Interviewer: The starting design is a 92-residue minibinder against ribosomal protein bL25 from Blochmannia.

Target: MLIIKAILRTEIKKSITRKIRKNGGCPAVIYNKNKSPNINVQLSNKDLSHPENVHYFLKNNKVQILINNEFTITAKIQDVQYHPYKSNIIHIDFIHITTQSRS

Starting design: QEDIAFENGFGNFSYLLQEVDSPSALKFILKNLRRNLEELPDAPPEVKEIFRNGIRAAEDGDFDRFKDVAESFGDEAEKNGLADFPLRIRFD

Here is the predicted structure of the unmutated complex.
Amino acid sequence: MLIIKAILRTEIKKSITRKIRKNGGCPAVIYNKNKSPNINVQLSNKDLSHPENVHYFLKNNKVQILINNEFTITAKIQDVQYHPYKSNIIHIDFIHITTQSRS
Amino acid sequence: QEDIAFENGFGNFSYLLQEVDSPSALKFILKNLRRNLEELPDAPPEVKEIFRNGIRAAEDGDFDRFKDVAESFGDEAEKNGLADFPLRIRFD
Repeated sequence: MLIIKAILRTEIKKSITRKIRKNGGCPAVIYNKNKSPNINVQLSNKDLSHPENVHYFLKNNKVQILINNEFTITAKIQDVQYHPYKSNIIHIDFIHITTQSRS
Repeated sequence: QEDIAFENGFGNFSYLLQEVDSPSALKFILKNLRRNLEELPDAPPEVKEIFRNGIRAAEDGDFDRFKDVAESFGDEAEKNGLADFPLRIRFD
């Protein structure tokens, strides 16, 4: 399963997300299905635009997100927004998957 | 690695078409391409026609033609300032 590095973001203002994109980052949101708050992160657009990752996303929509090099969550890719004429990703929505394993 | 990266958002669909290995994968790509065309309501007719040519090439499995269309779309989208119309892949 692909592991994606992410950094938590505490500020979600529009001006901050524009600055993230200018600095080569990709804002993303990890949605929880129920009552838990969304998790706002940023990813590296350079890493995400690599063909191996694009190929993986399209064949396998489940990933592990390593947040702040500290903890991982399993998530499903819901929506990817690509720039129409540049090779960068504008935004990603993930859905958190709660894995219930007894093994 | 660096030489394989797509130059524009439409080119990501071209990469997808290269990796199609089933009818359901092609159906997923076409579904997404058609959705994106619907989201370009005020785009100039020439940009929409390039997009339609891409859909036709994908339907025909004409991979080389789809790549040519992707390059043309990128040029016309930039010329027409279409940065406010992201190309989306939805996993539903």

How does it sit?

Designer: The binder's strand pairs with a target strand: Leu87, Ile89 and Phe91 make backbone hydrogen bonds to target Tyr82, Val80 and Gln78. Its first helix lies against target Val54, His55 and Leu58, and its fourth meets target Tyr85. All structures and binding changes here are computed predictions, not observations.

Interviewer: Would Gly74Ile tighten or loosen the predicted grip on the target?

Designer: Loosen it. Either residue only grazes target Tyr85. Binder Leu16 gains contact with target Val54, so the contacts don't explain the loss.

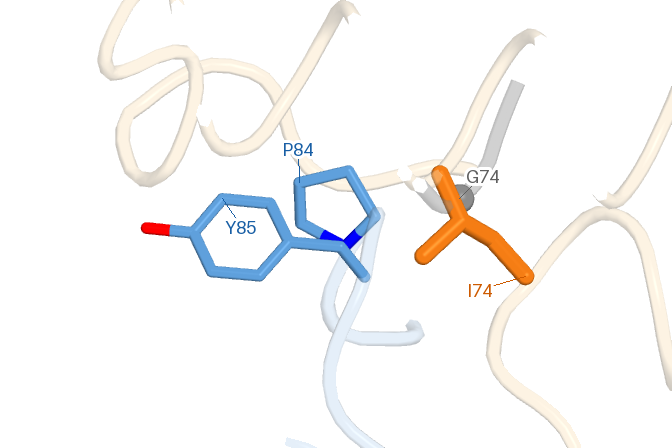
Gly74Ile near target Pro84 and Tyr85, with the old residue gray, the new orange and the target's blue. The close-ups each come from a single predicted structure, whose polar contacts are dashed; only those that persist from model to model count as bonds in the text.

Interviewer: What is the expected affinity change for Leu16Pro with Phe91Ile?

Designer: A large decrease, with no reliable pose. Binder Leu16 rested on target Leu58, and binder Phe91 nestled among target Phe57, Leu58 and Ile77. Proline may break the first helix, and isoleucine may underfill that patch.

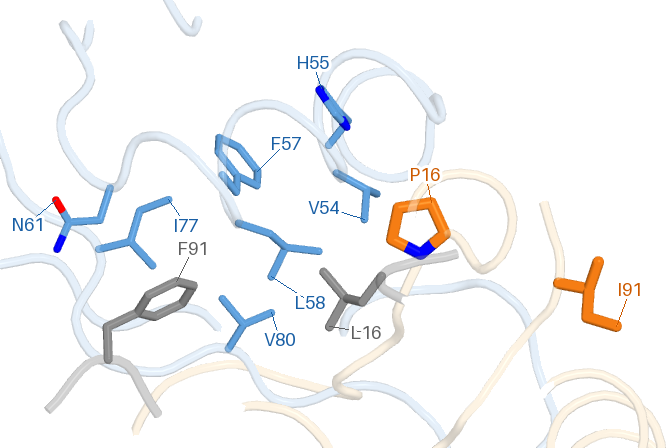
Leu16Pro and Phe91Ile overlaid on the earlier pose, near target Phe57, Leu58 and Ile77.

Interviewer: Would Leu16Val help or hurt the modelled interaction?

Designer: Neither, really. Valine keeps target Leu58 and adds Val54, which binder Tyr15 lets go. A smaller hydrophobic residue seems adequate, but the working design keeps leucine.

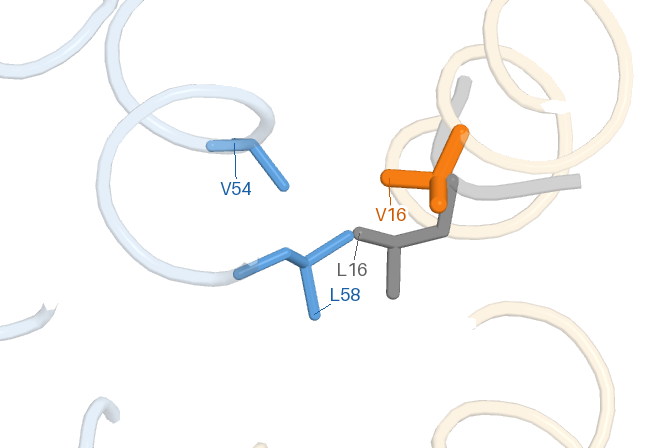
Leu16Val beside target Val54 and Leu58.

Interviewer: Does Glu78Thr with Phe85Arg leave predicted affinity intact?

Designer: No, it drops sharply, and the binder's placement becomes uncertain. Binder Glu78 lay against target Tyr85, while Phe85, in a binder loop, only brushed target Pro84. Either mutation could be responsible.

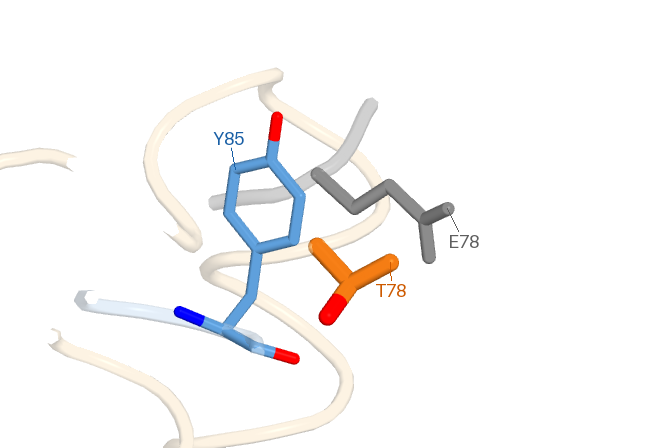
Glu78Thr overlaid on the earlier pose, near target Tyr85.

Interviewer: Would Leu87Gln with Phe91His tighten or loosen the grip?

Designer: Loosen it greatly, the prediction says, leaving no trustworthy pose. Binder Leu87 covered target Pro84, and binder Phe91 the patch around target Phe57. More polar strand residues probably suit those greasy surfaces poorly.

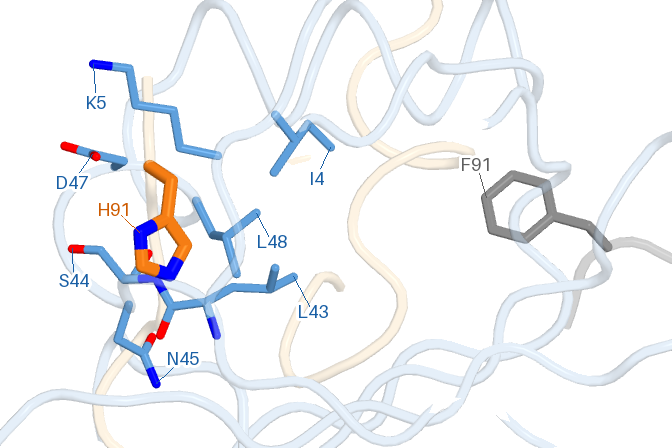
Phe91His overlaid on the earlier pose, with target Ile4, Leu43 and Leu48.

Interviewer: What affinity change is expected for Leu16Val with Phe85Glu?

Designer: A large decrease, with no dependable pose. Leu16Val alone is harmless, which implicates Phe85Glu. The phenylalanine hardly reached target Pro84, so a charge there may instead upset the binder's own packing.

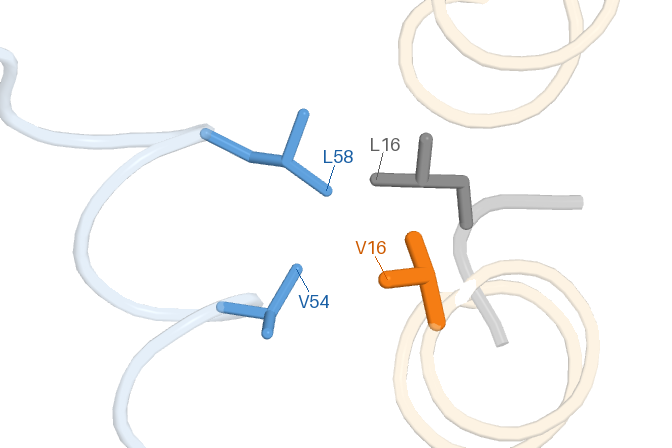
Leu16Val with target Val54 and Leu58.

Interviewer: Would Phe10His help or hurt predicted binding?

Designer: Help, and it enters the working design. This loop position trades a faint touch on target Pro84 for one on Tyr85. Binder Asn12 gains hydrogen bonds to target Ser49 and Ser87, while binder Asn8, Gly9 and Tyr15 lose contacts. The benefit may come from a shift in seating.

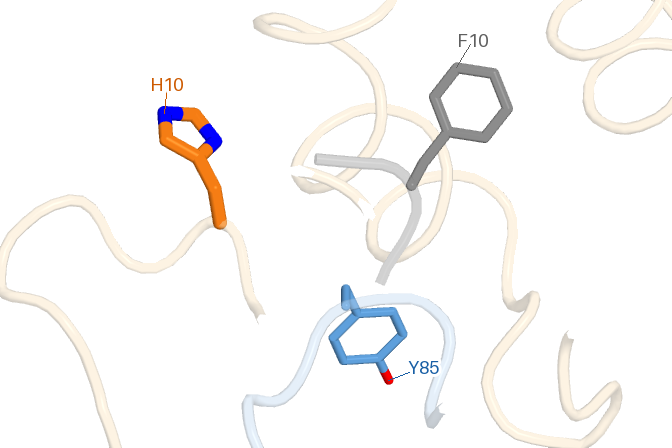
Phe10His near target Tyr85, with the old binder overlaid on the new pose.

Interviewer: Does Phe6Leu with Asn12Ala leave affinity unchanged?

Designer: No, predicted affinity actually increases, and both are kept. Binder Leu6 settles on target Ser49, which phenylalanine only skimmed. In the first helix, Ala12 gives up asparagine's hydrogen bonds, stays on target Tyr82 and bonds backbone to backbone with target Lys86. A small residue may allow a closer approach, though neither mutation is isolated.

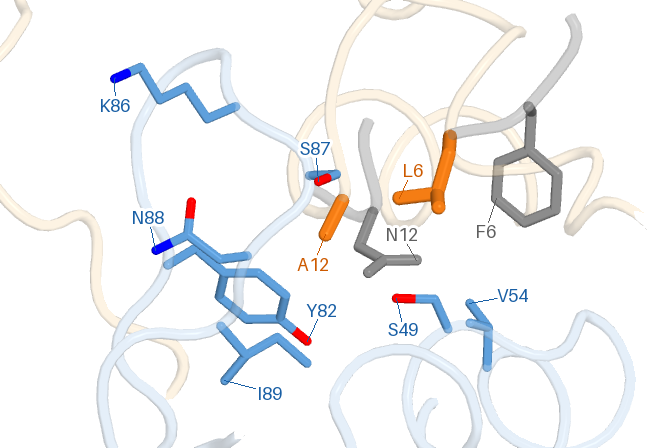
Phe6Leu and Asn12Ala among target Ser49, Tyr82, Lys86 and Ser87.

Interviewer: Would Glu78Phe tighten or loosen the modelled grip?

Designer: Neither, likely, so it isn't adopted here. Both side chains lean on target Tyr85 from the fourth helix, and the ring brings no evident advantage.

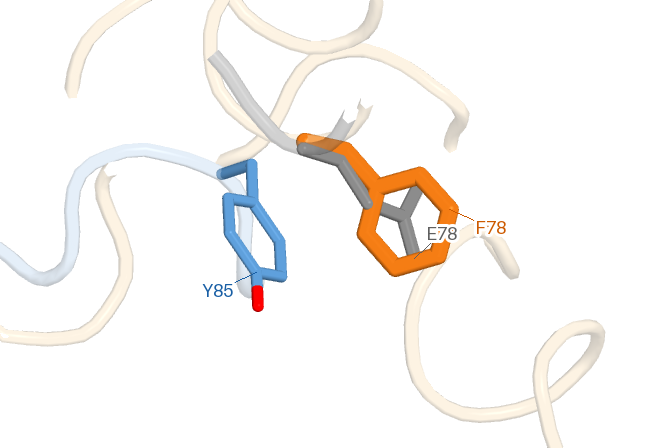
Glu78Phe beside target Tyr85.

Interviewer: What is the expected affinity change for Phe13Val with Glu19Asp?

Designer: A decrease. In the first helix, Val13 keeps target Tyr82 and adds Pro84, while Asp19 leaves target Val54 to hydrogen-bond with His55. Binder Val20 and Leu87 lose target Leu58 and Pro84, respectively, which may outweigh the gains.

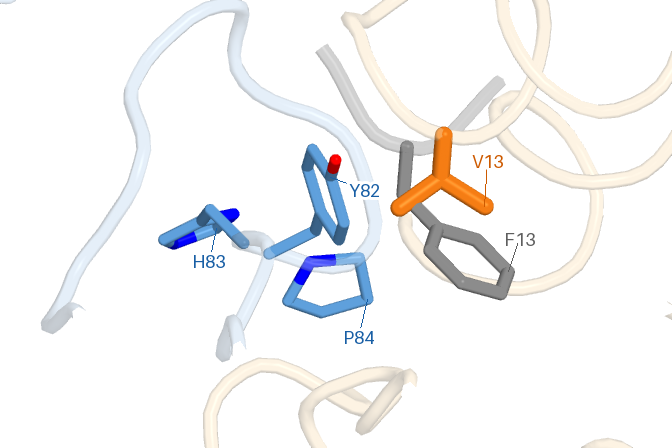
Phe13Val near target Tyr82, His83 and Pro84.

Interviewer: Would Asp3Glu help or hurt the interaction?

Designer: Neither, by prediction. This loop aspartate hardly reaches target Lys46, and glutamate, with the same charge, finds no lasting partner.

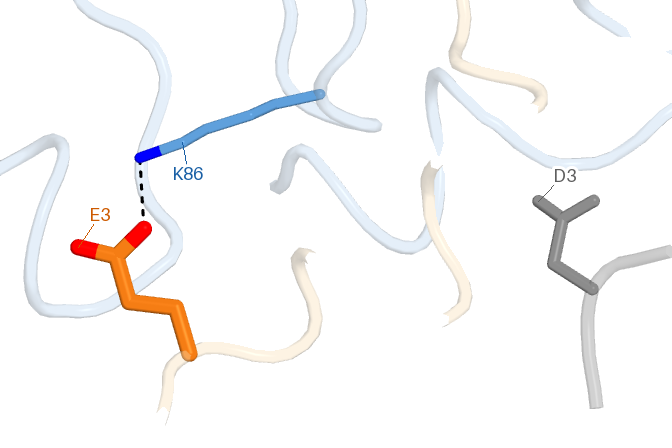
Asp3Glu with target Lys86, the old binder overlaid on the new pose.

Interviewer: Does Glu19Ser with Glu78Ala leave affinity intact?

Designer: No, computed affinity drops. Binder Ala78 still meets target Tyr85, but Ser19 only grazes target Val54, where glutamate rested, and binder Val20 loses target Leu58. Serine may be too short, though the two effects aren't separated.

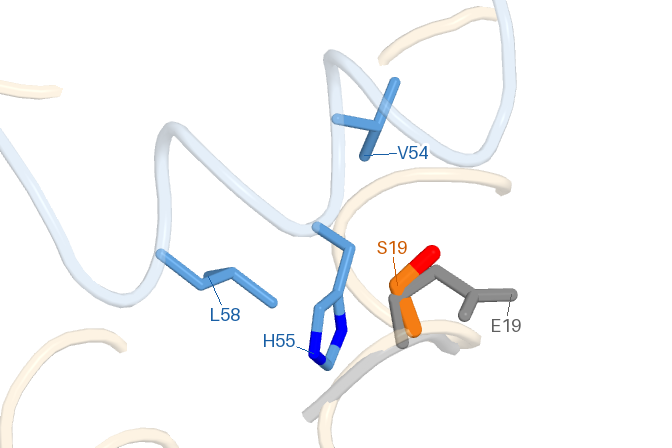
Glu19Ser near target Val54, His55 and Leu58.

Interviewer: Would Glu19Gln with Glu78Phe tighten or loosen the predicted grip?

Designer: Tighten it, and both join the working design. Binder Gln19 keeps target Val54 and adds packing and a hydrogen bond with His55, plausible for a long, neutral amide. Binder Phe78 stays on target Tyr85. Glu78Phe alone changes little, which points to glutamine, although the pair may cooperate.

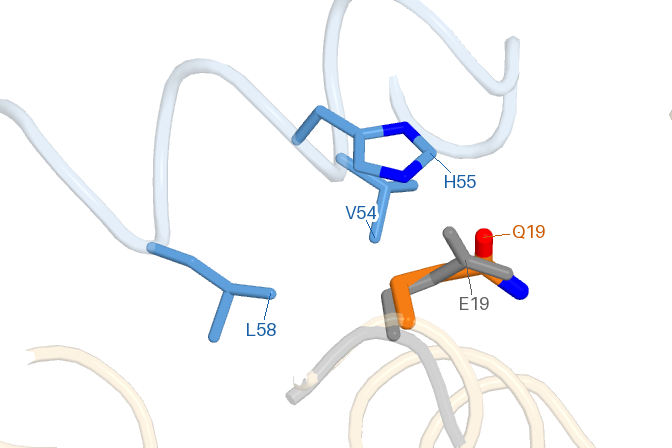
Glu19Gln near target Val54, His55 and Leu58.

Interviewer: What affinity change is expected for the Ala83Asp variant?

Designer: None to speak of. This loop position stays against target Tyr85 and adds a hydrogen bond to it. The cost of stripping water from aspartate may cancel that gain.

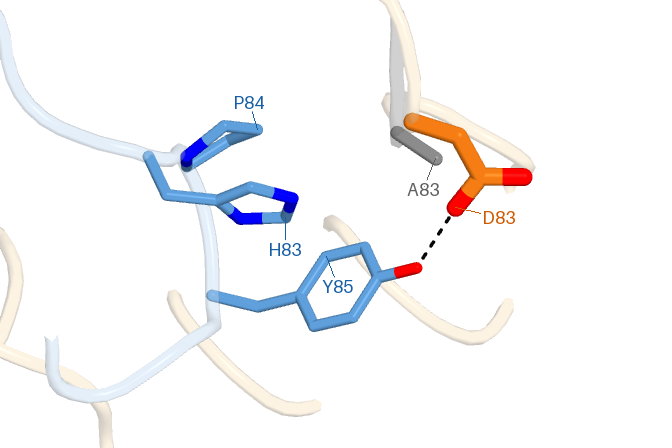
Ala83Asp beside target His83, Pro84 and Tyr85.

Interviewer: Would Leu6Thr with Ala12Lys help or hurt modelled binding?

Designer: Hurt. Binder Leu6 has no stable contact by now, and threonine just brushes target Tyr85. Binder Lys12 gains hydrogen bonds to target Ser49 and Ser87 but loses the backbone bond to Lys86. That resembles the earlier asparagine, suggesting that the backbone bond matters more.

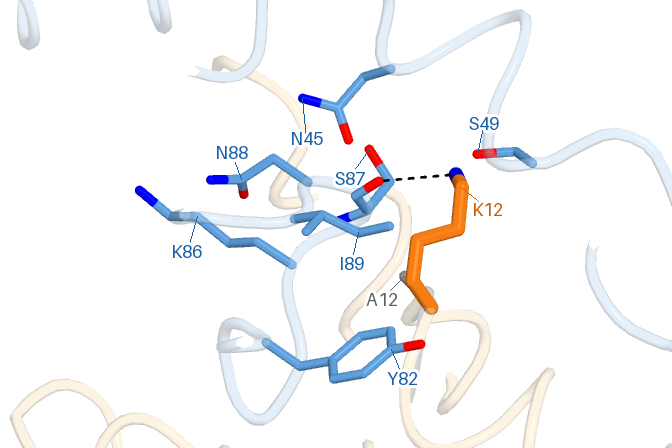
Ala12Lys among target Ser49, Tyr82, Lys86 and Ser87.

Interviewer: Does Asp3Leu with Ala83Asp leave affinity intact?

Designer: Yes, predicted affinity is intact, though neither is kept. Binder position 3 has no steady partner either way, and Asp83 again hydrogen-bonds to target Tyr85 without apparent benefit.

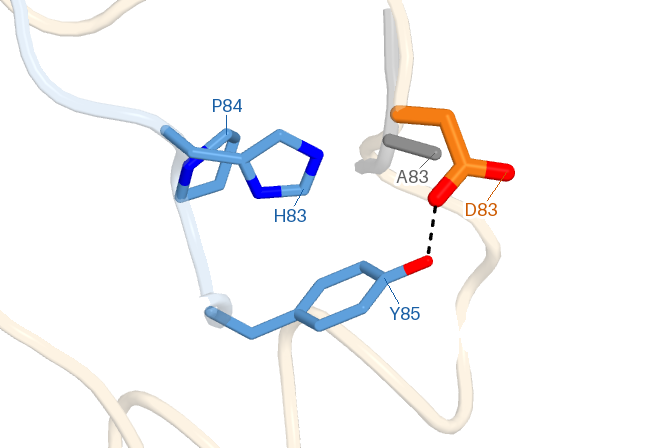
Ala83Asp with target His83, Pro84 and Tyr85.

Interviewer: Would Ile29Tyr tighten or loosen the computed grip?

Designer: Loosen it greatly. This second-helix position still touches target Leu58, but binder Val20 and Phe28 both lose their hold on that leucine. The bulkier tyrosine probably pries apart a snug hydrophobic cluster.

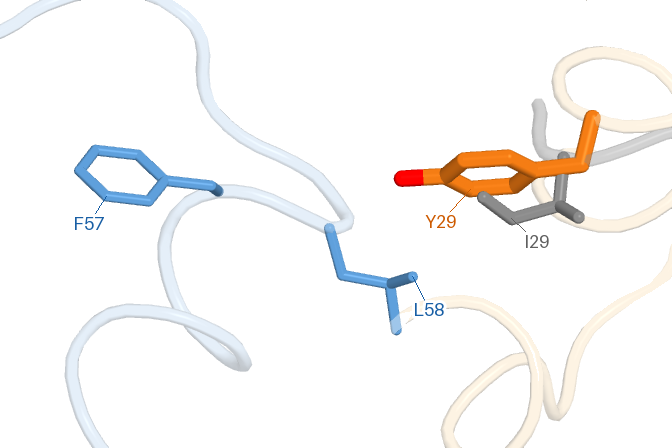
Ile29Tyr beside target Phe57 and Leu58.

Interviewer: What is the expected affinity change for Phe85Met?

Designer: Essentially none, so phenylalanine stays. Both residues only skim target Pro84. Since both variants with a charge here fare badly, hydrophobic character seems to matter more than the ring.

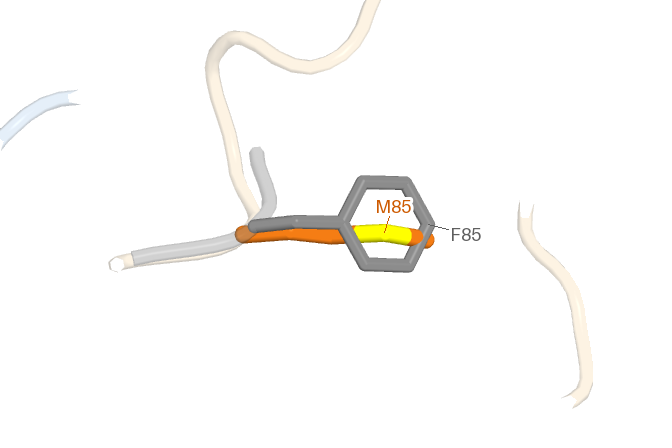
Phe85Met, with no target residue close enough to draw.

Interviewer: Would Leu16Phe with Phe73Leu help or hurt the predicted interaction?

Designer: Hurt. Binder Phe16 keeps target Val54 and Leu58 but loses Tyr82, while binder Tyr15 and Val20 slip off target Pro51 and Leu58. In the fourth helix, position 73 loses its faint touch on target Pro84. Crowding by the new ring is plausible, but either mutation could contribute.

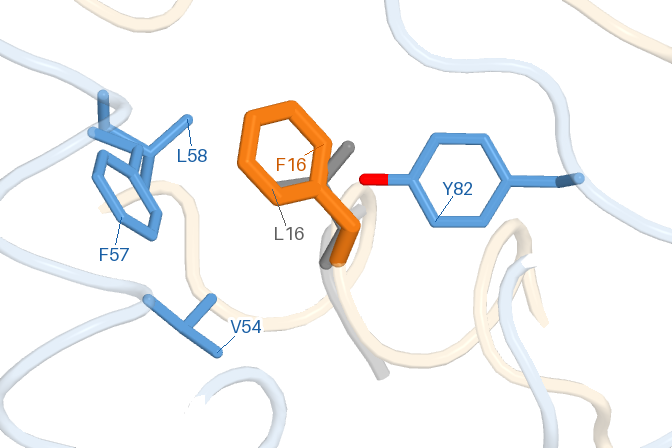
Leu16Phe among target Val54, Phe57, Leu58 and Tyr82.

Interviewer: Which design comes out best overall?

Designer: The one carrying Phe6Leu, Phe10His, Asn12Ala, Glu19Gln and Glu78Phe. It is predicted to bind far better than the start, with a confidently modelled interface.

Final design: QEDIALENGHGAFSYLLQQVDSPSALKFILKNLRRNLEELPDAPPEVKEIFRNGIRAAEDGDFDRFKDVAESFGDEAFKNGLADFPLRIRFD

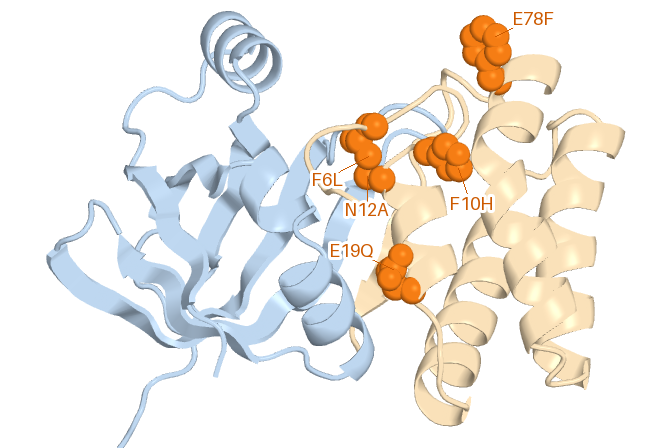
The final complex, with the target pale blue, the binder pale orange and the changed side chains as orange spheres.

Interviewer: What does this target want from a binder?

Designer: The predictions favor a strand paired with target Gln78 through Tyr82, bearing hydrophobic side chains at binder positions 87, 89 and 91, with Arg88 forming a salt bridge to target Asp79. Around target Leu58, they favor a close-fitting cluster of binder Leu16, Val20, Phe28 and Ile29. Binder Phe13 and Tyr15 cover target Tyr82 and Pro51, while binder Ala77, Phe78 and Ala83 meet target Tyr85.

They also favor histidine at binder position 10 and, judging from paired mutations, a small residue at 12 and glutamine at 19. They argue against charge at 85, added bulk at 29 or 74 and, less certainly, proline or a ring at 16 and polar replacements at 87 and 91. An extra hydrogen bond alone doesn't ensure better predicted binding.